# Reading a nanobody interface with a DinB family protein

The target is a DinB family protein from Lysobacter, or possibly one domain of it. Its site combines helices, strands and loops, with acidic residues beside aromatic ones.

Target sequence: MQQSIAALIAALAQFPQHLRTHYATIPPARARFRPATWDGCPSEHFDPLEQLWHVRDIERDGYHVRFRRTLEEDAPVLADIDSYALAASKGERGTAEQALDEFADARAHTVGMLSALTAEQLDRPAQFEGYGPITVRGLMHLLCSHDHQHLSGLQWLAAKGQE

Starting nanobody: EVQLVESGGGLVQPGGSLRLSCVGSGRSISLYSVGWYRQAPGQEPEFLARIFRDGSLNYADSVKGRFTISRDLAKSTVYLQMDYLKPEDTAVYYCNATPGPDSPRAWGQGTQVTVSS

Predicted complex (target, then binder):
Amino acid sequence: MQQSIAALIAALAQFPQHLRTHYATIPPARARFRPATWDGCPSEHFDPLEQLWHVRDIERDGYHVRFRRTLEEDAPVLADIDSYALAASKGERGTAEQALDEFADARAHTVGMLSALTAEQLDRPAQFEGYGPITVRGLMHLLCSHDHQHLSGLQWLAAKGQE
Amino acid sequence: EVQLVESGGGLVQPGGSLRLSCVGSGRSISLYSVGWYRQAPGQEPEFLARIFRDGSLNYADSVKGRFTISRDLAKSTVYLQMDYLKPEDTAVYYCNATPGPDSPRAWGQGTQVTVSS
């Protein structure tokens, strides 16, 4: 199945606003809300603030690195990331507004880079450690999937918090 | 959370075989992709093989043809069959379970494999 690259880039570009809009539905007092059970959660067991910082961290520490190396190296081996270990490595984090701003900035860099790629660059290969071969185009699809996984996690938390 | 326990390690002569088991409890191992790794002292962990939730497989080039990953979902177990073992296969072998890339990983405690005369 192939998706228009223009449509995929547009989806990636729109996501920071979607994240901001959905986070805004959560009252500030519930920024660190953790439910008693997590059955049905579509993402990691992150509270609303952790969801924002995680998406920002995967953008900078994951996808910025993966795109750069795949474009600059010949068939590199790209590291997978343990999401809880990544979050633990960061220590104290800032506010939700800071996370949203940093993510939007990081995503703007991603979108700008992707918009300038040639067809040949989109087909450059890498190995995703433990998962097998992938291309720049494939990484774009994975990034979009990751975005929506965490948006769904945030929406689940918003709904869970009303119970 | 899934909990993982490896077993089946031990001492074996070069050319021998071992079958490692990774038993999951707490949650069904069918919810995860499961990989095998090994680590020798002072080294970074090395990926060996993974079985995905849909049953597809991936092997590191270093073990293709010698190692076979499989699973028995009824027993909540993933196996690593290791044939034609060499001294350089000596390491602690770990399994992990994860729903996918950029996701949390549950690790077992490891099982020692030693290949020597």
């Amino acid at each position: 199945m192939q998706q228009s690259i223009a449509a995929l880039i547009a989806a990636l570009a729109q996501f920071p606003q979607h994240l901001r809009t959905h986070y805004a539905t959560i009252p500030p007092a519930r920024a660190r809300f953790r439910p008693a059970t997590w059955d049905g959660c579509p993402s990691e067991h992150f509270d609303p603030l952790e969801q924002l910082w995680h998406v920002r961290d995967i953008e900078r520490d994951g996808y910025h690195v993966r795109f750069r190396r795949t474009l600059e190296e010949d068939a590199p081996v790209l590291a997978d990331i343990d999401s809880y270990a990544l979050a633990a490595s960061k220590g104290e984090r800032g506010t939700a507004e800071q996370a949203l701003d940093e993510f939007a900035d990081a995503r703007a860099h991603t979108v700008g880079m992707l918009s300038a790629l040639t067809a040949e660059q989109l087909d450059r290969p890498a190995q995703f450690e433990g998962y097998g071969p992938i291309t720049v185009r494939g990484l774009m699809h994975l990034l979009c999937s990751h975005d929506h996984q965490h948006l769904s996690g945030l929406q689940w938390l918003a709904a869970k918090g009303q119970e | 959370e899934v909990q993982l326990v490896e077993s089946g390690g031990g001492l074996v002569q070069p050319g021998g075989s071992l079958r490692l088991s990774c038993v999951g409890s707490g949650r069904s191992i069918s919810l995860y992709s499961v990989g095998w790794y090994r680590q020798a002292p002072g080294q970074e962990p090395e990926f060996l093989a993974r079985i995905f939730r849909d049953g597809s497989l991936n092997y590191a080039d270093s073990v293709k043809g010698r190692f076979t990953i499989s699973r028995d979902l009824a027993k909540s177990t993933v196996y690593l069959q290791m044939d034609y073992l060499k001294p350089e296969d000596t390491a602690v072998y770990y399994c992990n379970a994860t729903p996918g890339p950029d996701s949390p990983r549950a690790w077992g405690q490891g099982t020692q494999v030693t290949v020597s005369s």

Numbering is sequential along each chain, with no antibody scheme. All structures and binding changes here are computed, and none is confirmed by measurement.

Initially, the binder's CDR2 meets target Gly130 and Tyr131, while CDR3 also reaches Arg66 and the stretch from Asp80 to Tyr84. Each variant edits the incumbent, the best binder so far.

## 1. p.Asp102Gly and p.Ser103Arg

Is predicted binding tighter, looser or the same with these edits?

Result: Much looser. Binder Asp102 normally forms a salt bridge with target Arg66, and Ser103 pairs its backbone with target Ile81 and Ser83. The variant cannot be placed reliably; lost charge or added bulk could be responsible.

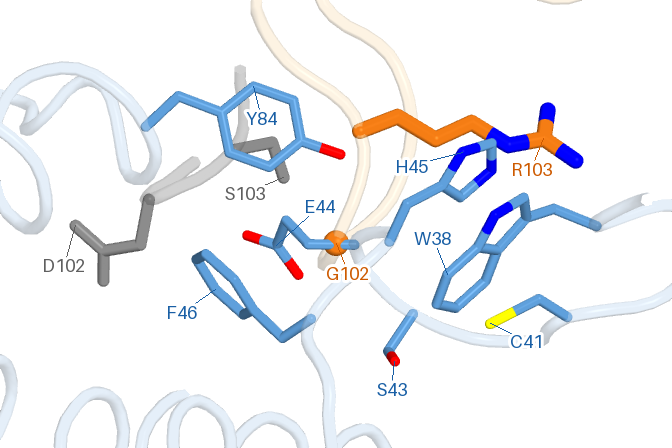
Edits p.Asp102Gly and p.Ser103Arg are overlaid on the earlier pose, with old side chains gray, new ones orange and target residues, including Glu44 and Tyr84, blue. Only one of the repeated predictions is pictured each time, with dashes for its possible hydrogen bonds; only those that persist from model to model count as bonds in the text.

## 2. p.Asn58His and p.Ser103Phe

Before ordering this pair, should you expect it to hurt binding?

Result: Yes, predicted binding suffers badly. No dependable pose shows whether His58 keeps asparagine's hydrogen bond to the target's Gly130 backbone. Phenylalanine may also crowd the space serine occupies.

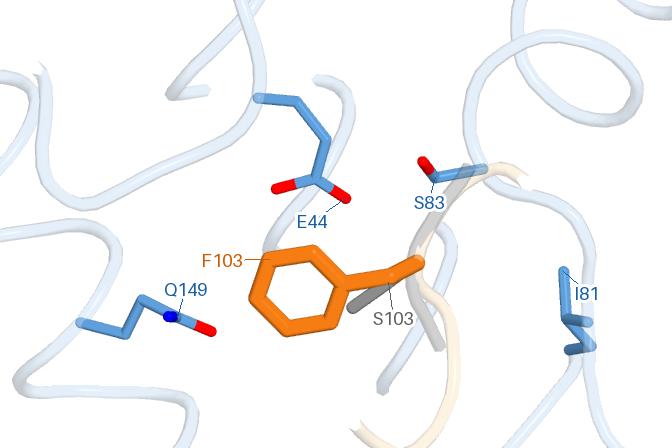
Edit p.Ser103Phe appears with target Glu44, Ile81, Ser83 and Gln149.

## 3. p.Asp102Gly and p.Ser103Gly

Do these glycines make the binder less effective?

Result: Yes, far less, by prediction. Its placement is uncertain, and added bulk cannot be the cause. Glycines remove the charge facing target Arg66 and may make CDR3 too flexible.

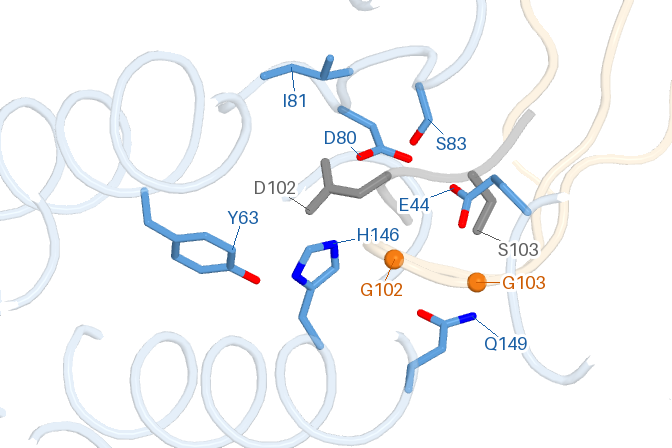
Edits p.Asp102Gly and p.Ser103Gly appear with target Asp80, Ile81 and Ser83.

## 4. p.Asn58Phe and p.Asp102Glu

Would swapping the incumbent for this variant improve binding?

Result: No, it is a large predicted setback, with no trustworthy pose. Glutamate keeps the charge but reaches farther, perhaps fitting poorly beside target Ile58 and Arg66. Phenylalanine, meanwhile, cannot supply asparagine's hydrogen bond to target Gly130.

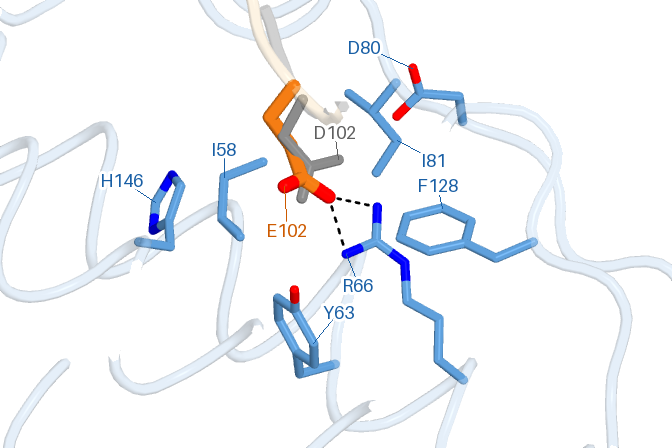
Edit p.Asp102Glu appears with target Ile58, Arg66 and Asp80.

## 5. p.Phe52Val and p.Arg105Thr

What is your verdict: tighter, looser or unchanged?

Result: Much looser in the prediction. In the incumbent, Phe52 rests against target Tyr131 and Arg105 forms a salt bridge with target Asp80. Shrinking one and neutralizing the other without compensation may weaken both patches, though the variant's geometry is unresolved.

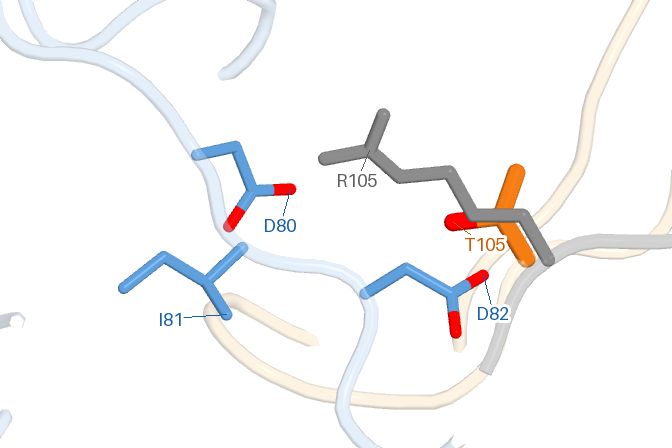
Edit p.Arg105Thr appears with target Asp80, Ile81 and Asp82.

## 6. p.Thr98Val, p.Ser103Gln and p.Arg105Glu

Would ordering these edits cost you binding?

Result: Yes, the predicted loss is large, and no clear pose emerges. Binder Thr98 only grazes target Tyr131, so suspicion falls elsewhere: glutamine enlarges position 103, and Glu105 could be repelled by target Asp80 and Asp82.

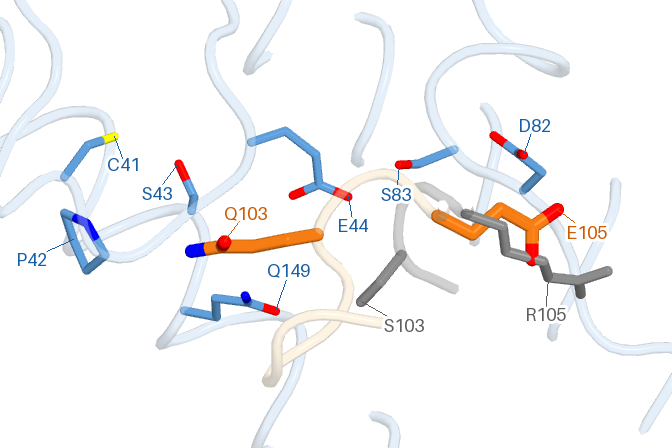
Edits p.Arg105Glu and p.Ser103Gln are overlaid on the earlier pose beside target Glu44, Asp82 and Ser83.

## 7. p.Arg50Lys and p.Gly100Ser

Does this pair render the binder less effective?

Result: Yes, predicted binding weakens. Binder Lys50 hydrogen-bonds to the target backbone at Glu129, where arginine uses Gly130. Ser100 loses glycine's backbone bond to target Tyr131, and binder Phe47 leaves Gly130. New contacts from binder Phe52 to target Glu129 and Gly132, and from binder Asp102 to target Ile81, apparently do not compensate. Neither edit can be blamed alone.

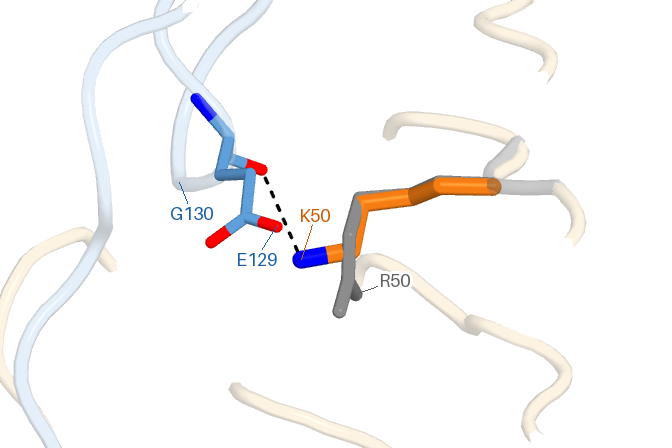
Edit p.Arg50Lys appears with target Glu129 and Gly130, the old binder overlaid on the new pose.

## 8. p.Arg50Gly, p.Ser103Thr and p.Pro104Tyr

Would this variant be an upgrade on the incumbent?

Result: No, a major predicted setback. Glycine removes the side chain that engages target Gly130 and Tyr131. Threonine adds a branch, and tyrosine replaces a rigid proline lying against target Glu44 and Tyr84. Any of these could explain the lack of a reliable pose.

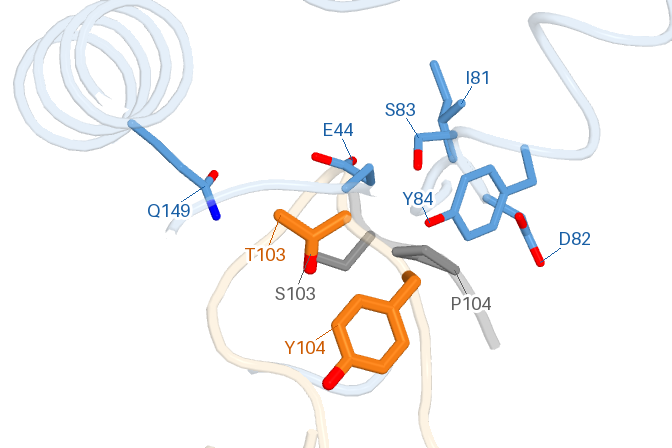
Edits p.Ser103Thr and p.Pro104Tyr appear with target Glu44, Ser83 and Tyr84.

## 9. p.Thr98Phe and p.Ser103Leu

Does binding tighten, loosen or hold steady?

Result: It is predicted to loosen sharply. Both edits trade small hydroxyl side chains for larger hydrophobic ones. Crowding near target Tyr131 or Ser83 is plausible, but the modelled complex is too uncertain to show it.

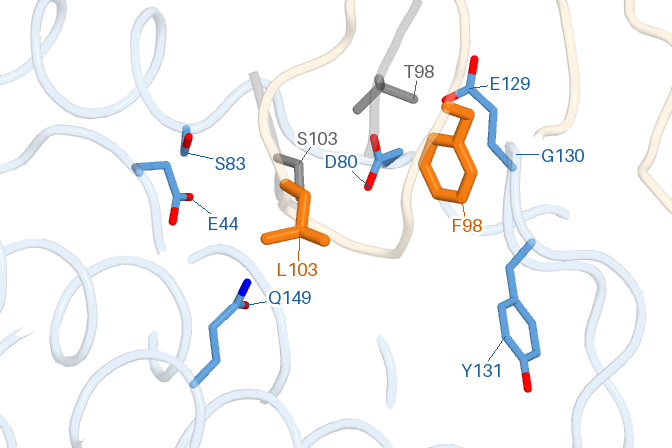
Edits p.Ser103Leu and p.Thr98Phe appear with target Glu44, Ser83 and Tyr131.

## 10. p.Pro99Leu and p.Pro104His

Before this pair goes on the order sheet, does it hurt binding?

Result: No, it is predicted to help, and this variant becomes the incumbent. Leu99 settles against target Ser43, where proline has no steady contact. His104 keeps the contact with target Tyr84 and adds hydrogen bonds to target Asp82 and, through its backbone, Glu44 and Ser83. Replacing proline frees a backbone NH, which may suit this polar patch, though either edit could carry the gain.

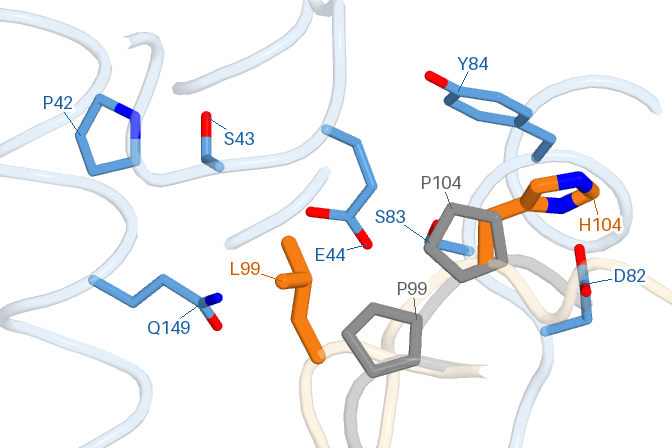
Edits p.Pro104His and p.Pro99Leu appear with target Ser43, Glu44, Asp82 and Tyr84.

## 11. p.Gly100Asn, p.Pro101Phe and p.Asp102Pro

Is the binder less effective with these edits?

Result: Yes, predicted binding is far weaker, with no credible placement. The incumbent's Pro101 nestles against target Phe128 and Tyr131. Removing glycine and moving the proline probably reshapes this turn, while the acid facing target Arg66 disappears.

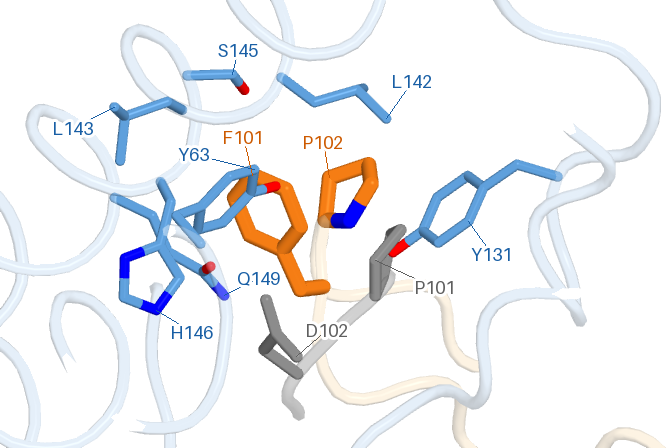
Edits p.Pro101Phe and p.Asp102Pro appear with target Tyr63, Tyr131 and Leu142.

## 12. p.Gly100Arg, p.Pro101Leu and p.Arg105Lys

Would replacing the incumbent with this variant pay off?

Result: No, computed binding falls steeply. Lysine retains the positive charge that pairs with target Asp80, so disruption of the binder's compact Gly100–Pro101 turn seems the likelier cause. There is no firm pose to check this against.

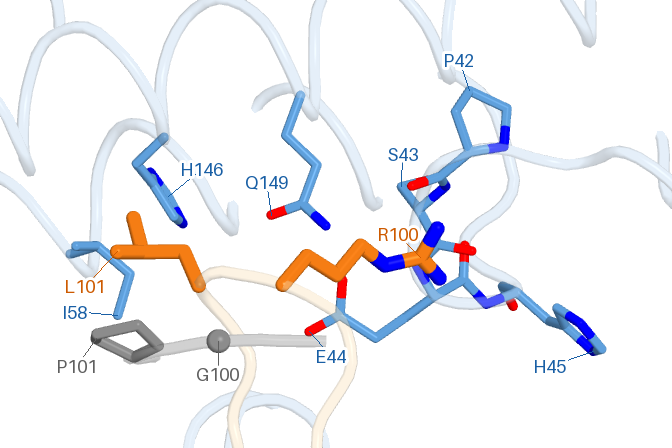
Edits p.Pro101Leu and p.Gly100Arg are overlaid on the earlier pose beside target Glu44, Ile58 and His146.

## 13. p.Arg50Lys, p.Phe52Leu and p.Arg105Leu

Your verdict on this trio: tighter, looser or the same?

Result: Tighter by prediction, making this the incumbent. Leu105 gives up arginine's salt bridge with target Asp80 and leans on target Glu44. Lys50 now pairs with Asp80 and hydrogen-bonds to target Tyr131 in place of Gly130, while Leu52 preserves phenylalanine's contact with Tyr131.

Binder Phe47 and Asn58 gain contacts with target Glu129 and Gly130, respectively, although binder Ser103 and His104 shed some hydrogen bonds. Handing Asp80 to another partner may make Arg105 dispensable. Because p.Arg50Lys also occurs in variant 7, its value seems to depend on context.

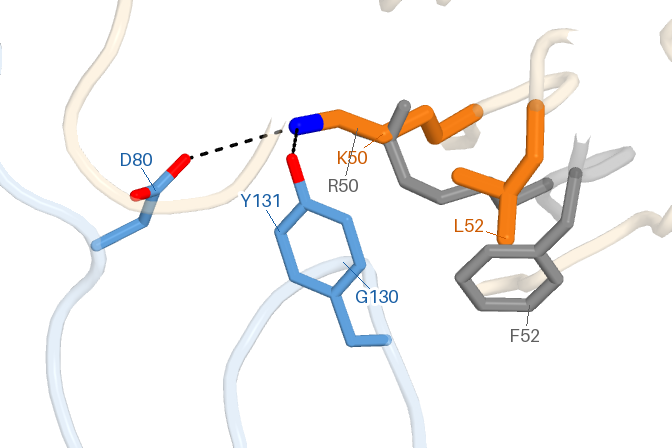
Edits p.Arg50Lys and p.Phe52Leu appear with target Asp80, Gly130 and Tyr131.

## 14. p.Ser33Asn and p.Thr98Ser

If you order this pair, should you expect binding to suffer?

Result: No, predicted binding improves, and both edits join the incumbent. In CDR1, Asn33 just brushes target Tyr131, whereas serine makes no lasting contact. Ser98 grazes the same residue, as threonine does. These faint contacts do not explain the gain.

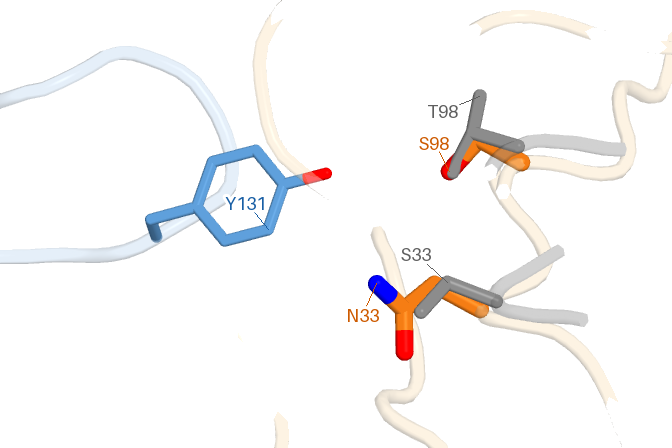
Edits p.Thr98Ser and p.Ser33Asn appear with target Tyr131.

## 15. p.Leu52Ile and p.Pro101Glu

Would trading the incumbent for this variant improve binding?

Result: No, it is a large predicted setback, and the binder docks differently. Ile52 meets target Asp80 and Glu129 instead of Tyr131. Glu101 forms a salt bridge with target Arg66 but loses proline's contacts with target Phe128, Tyr131 and Leu142. The charge pair apparently cannot replace that hydrophobic fit.

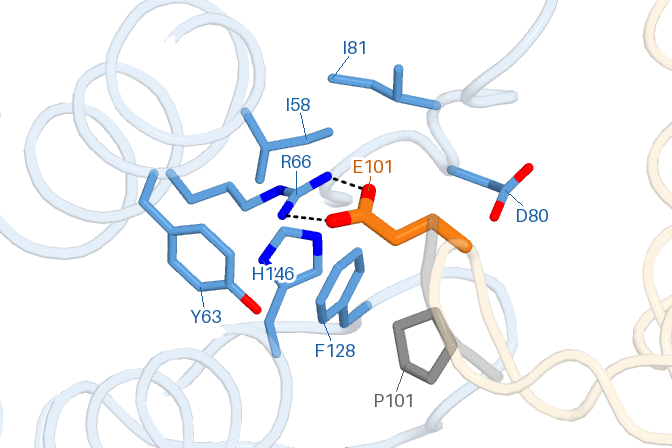
Edit p.Pro101Glu appears with target Arg66, Asp80 and Phe128.

## What this target wants

The best design is variant 14, predicted to bind far better than the start, with a confidently modelled interface. It carries p.Ser33Asn, p.Arg50Lys, p.Phe52Leu, p.Thr98Ser, p.Pro99Leu, p.Pro104His and p.Arg105Leu.

Final nanobody: EVQLVESGGGLVQPGGSLRLSCVGSGRSISLYNVGWYRQAPGQEPEFLAKILRDGSLNYADSVKGRFTISRDLAKSTVYLQMDYLKPEDTAVYYCNASLGPDSHLAWGQGTQVTVSS

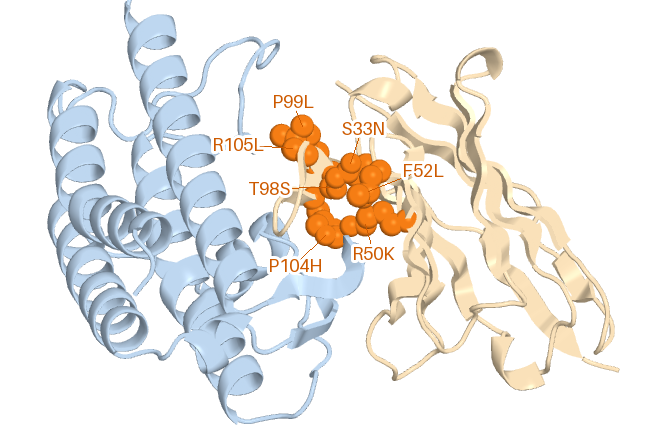
The final complex shows the target in pale blue and the binder in pale orange, with side chains that differ from the start as orange spheres.

The predictions favor preserving the binder's CDR3 core. Gly100 offers its backbone to target Tyr131, and Pro101 fits against target Phe128, Tyr131 and Leu142. The short acid Asp102 pairs with target Arg66, while small, polar Ser103 ends up hydrogen-bonded to target Glu44 and Gln149. Every variant that alters this core fares worse, although no edit is tested alone.

Around the core, they favor leucines at binder positions 99 and 105, against target Ser43 and Glu44, and a hydrogen-bonding histidine at 104 beside target Asp80 and Asp82. Along target Glu129 to Gly132, they favor hydrophobic contact from binder Phe47 and Leu52, with hydrogen bonds from Asn58 and Lys50, which also supplies a positive partner for target Asp80. They argue against leaving that acid unpaired, enlarging or loosening the core, or trading its hydrophobic contact for a charge.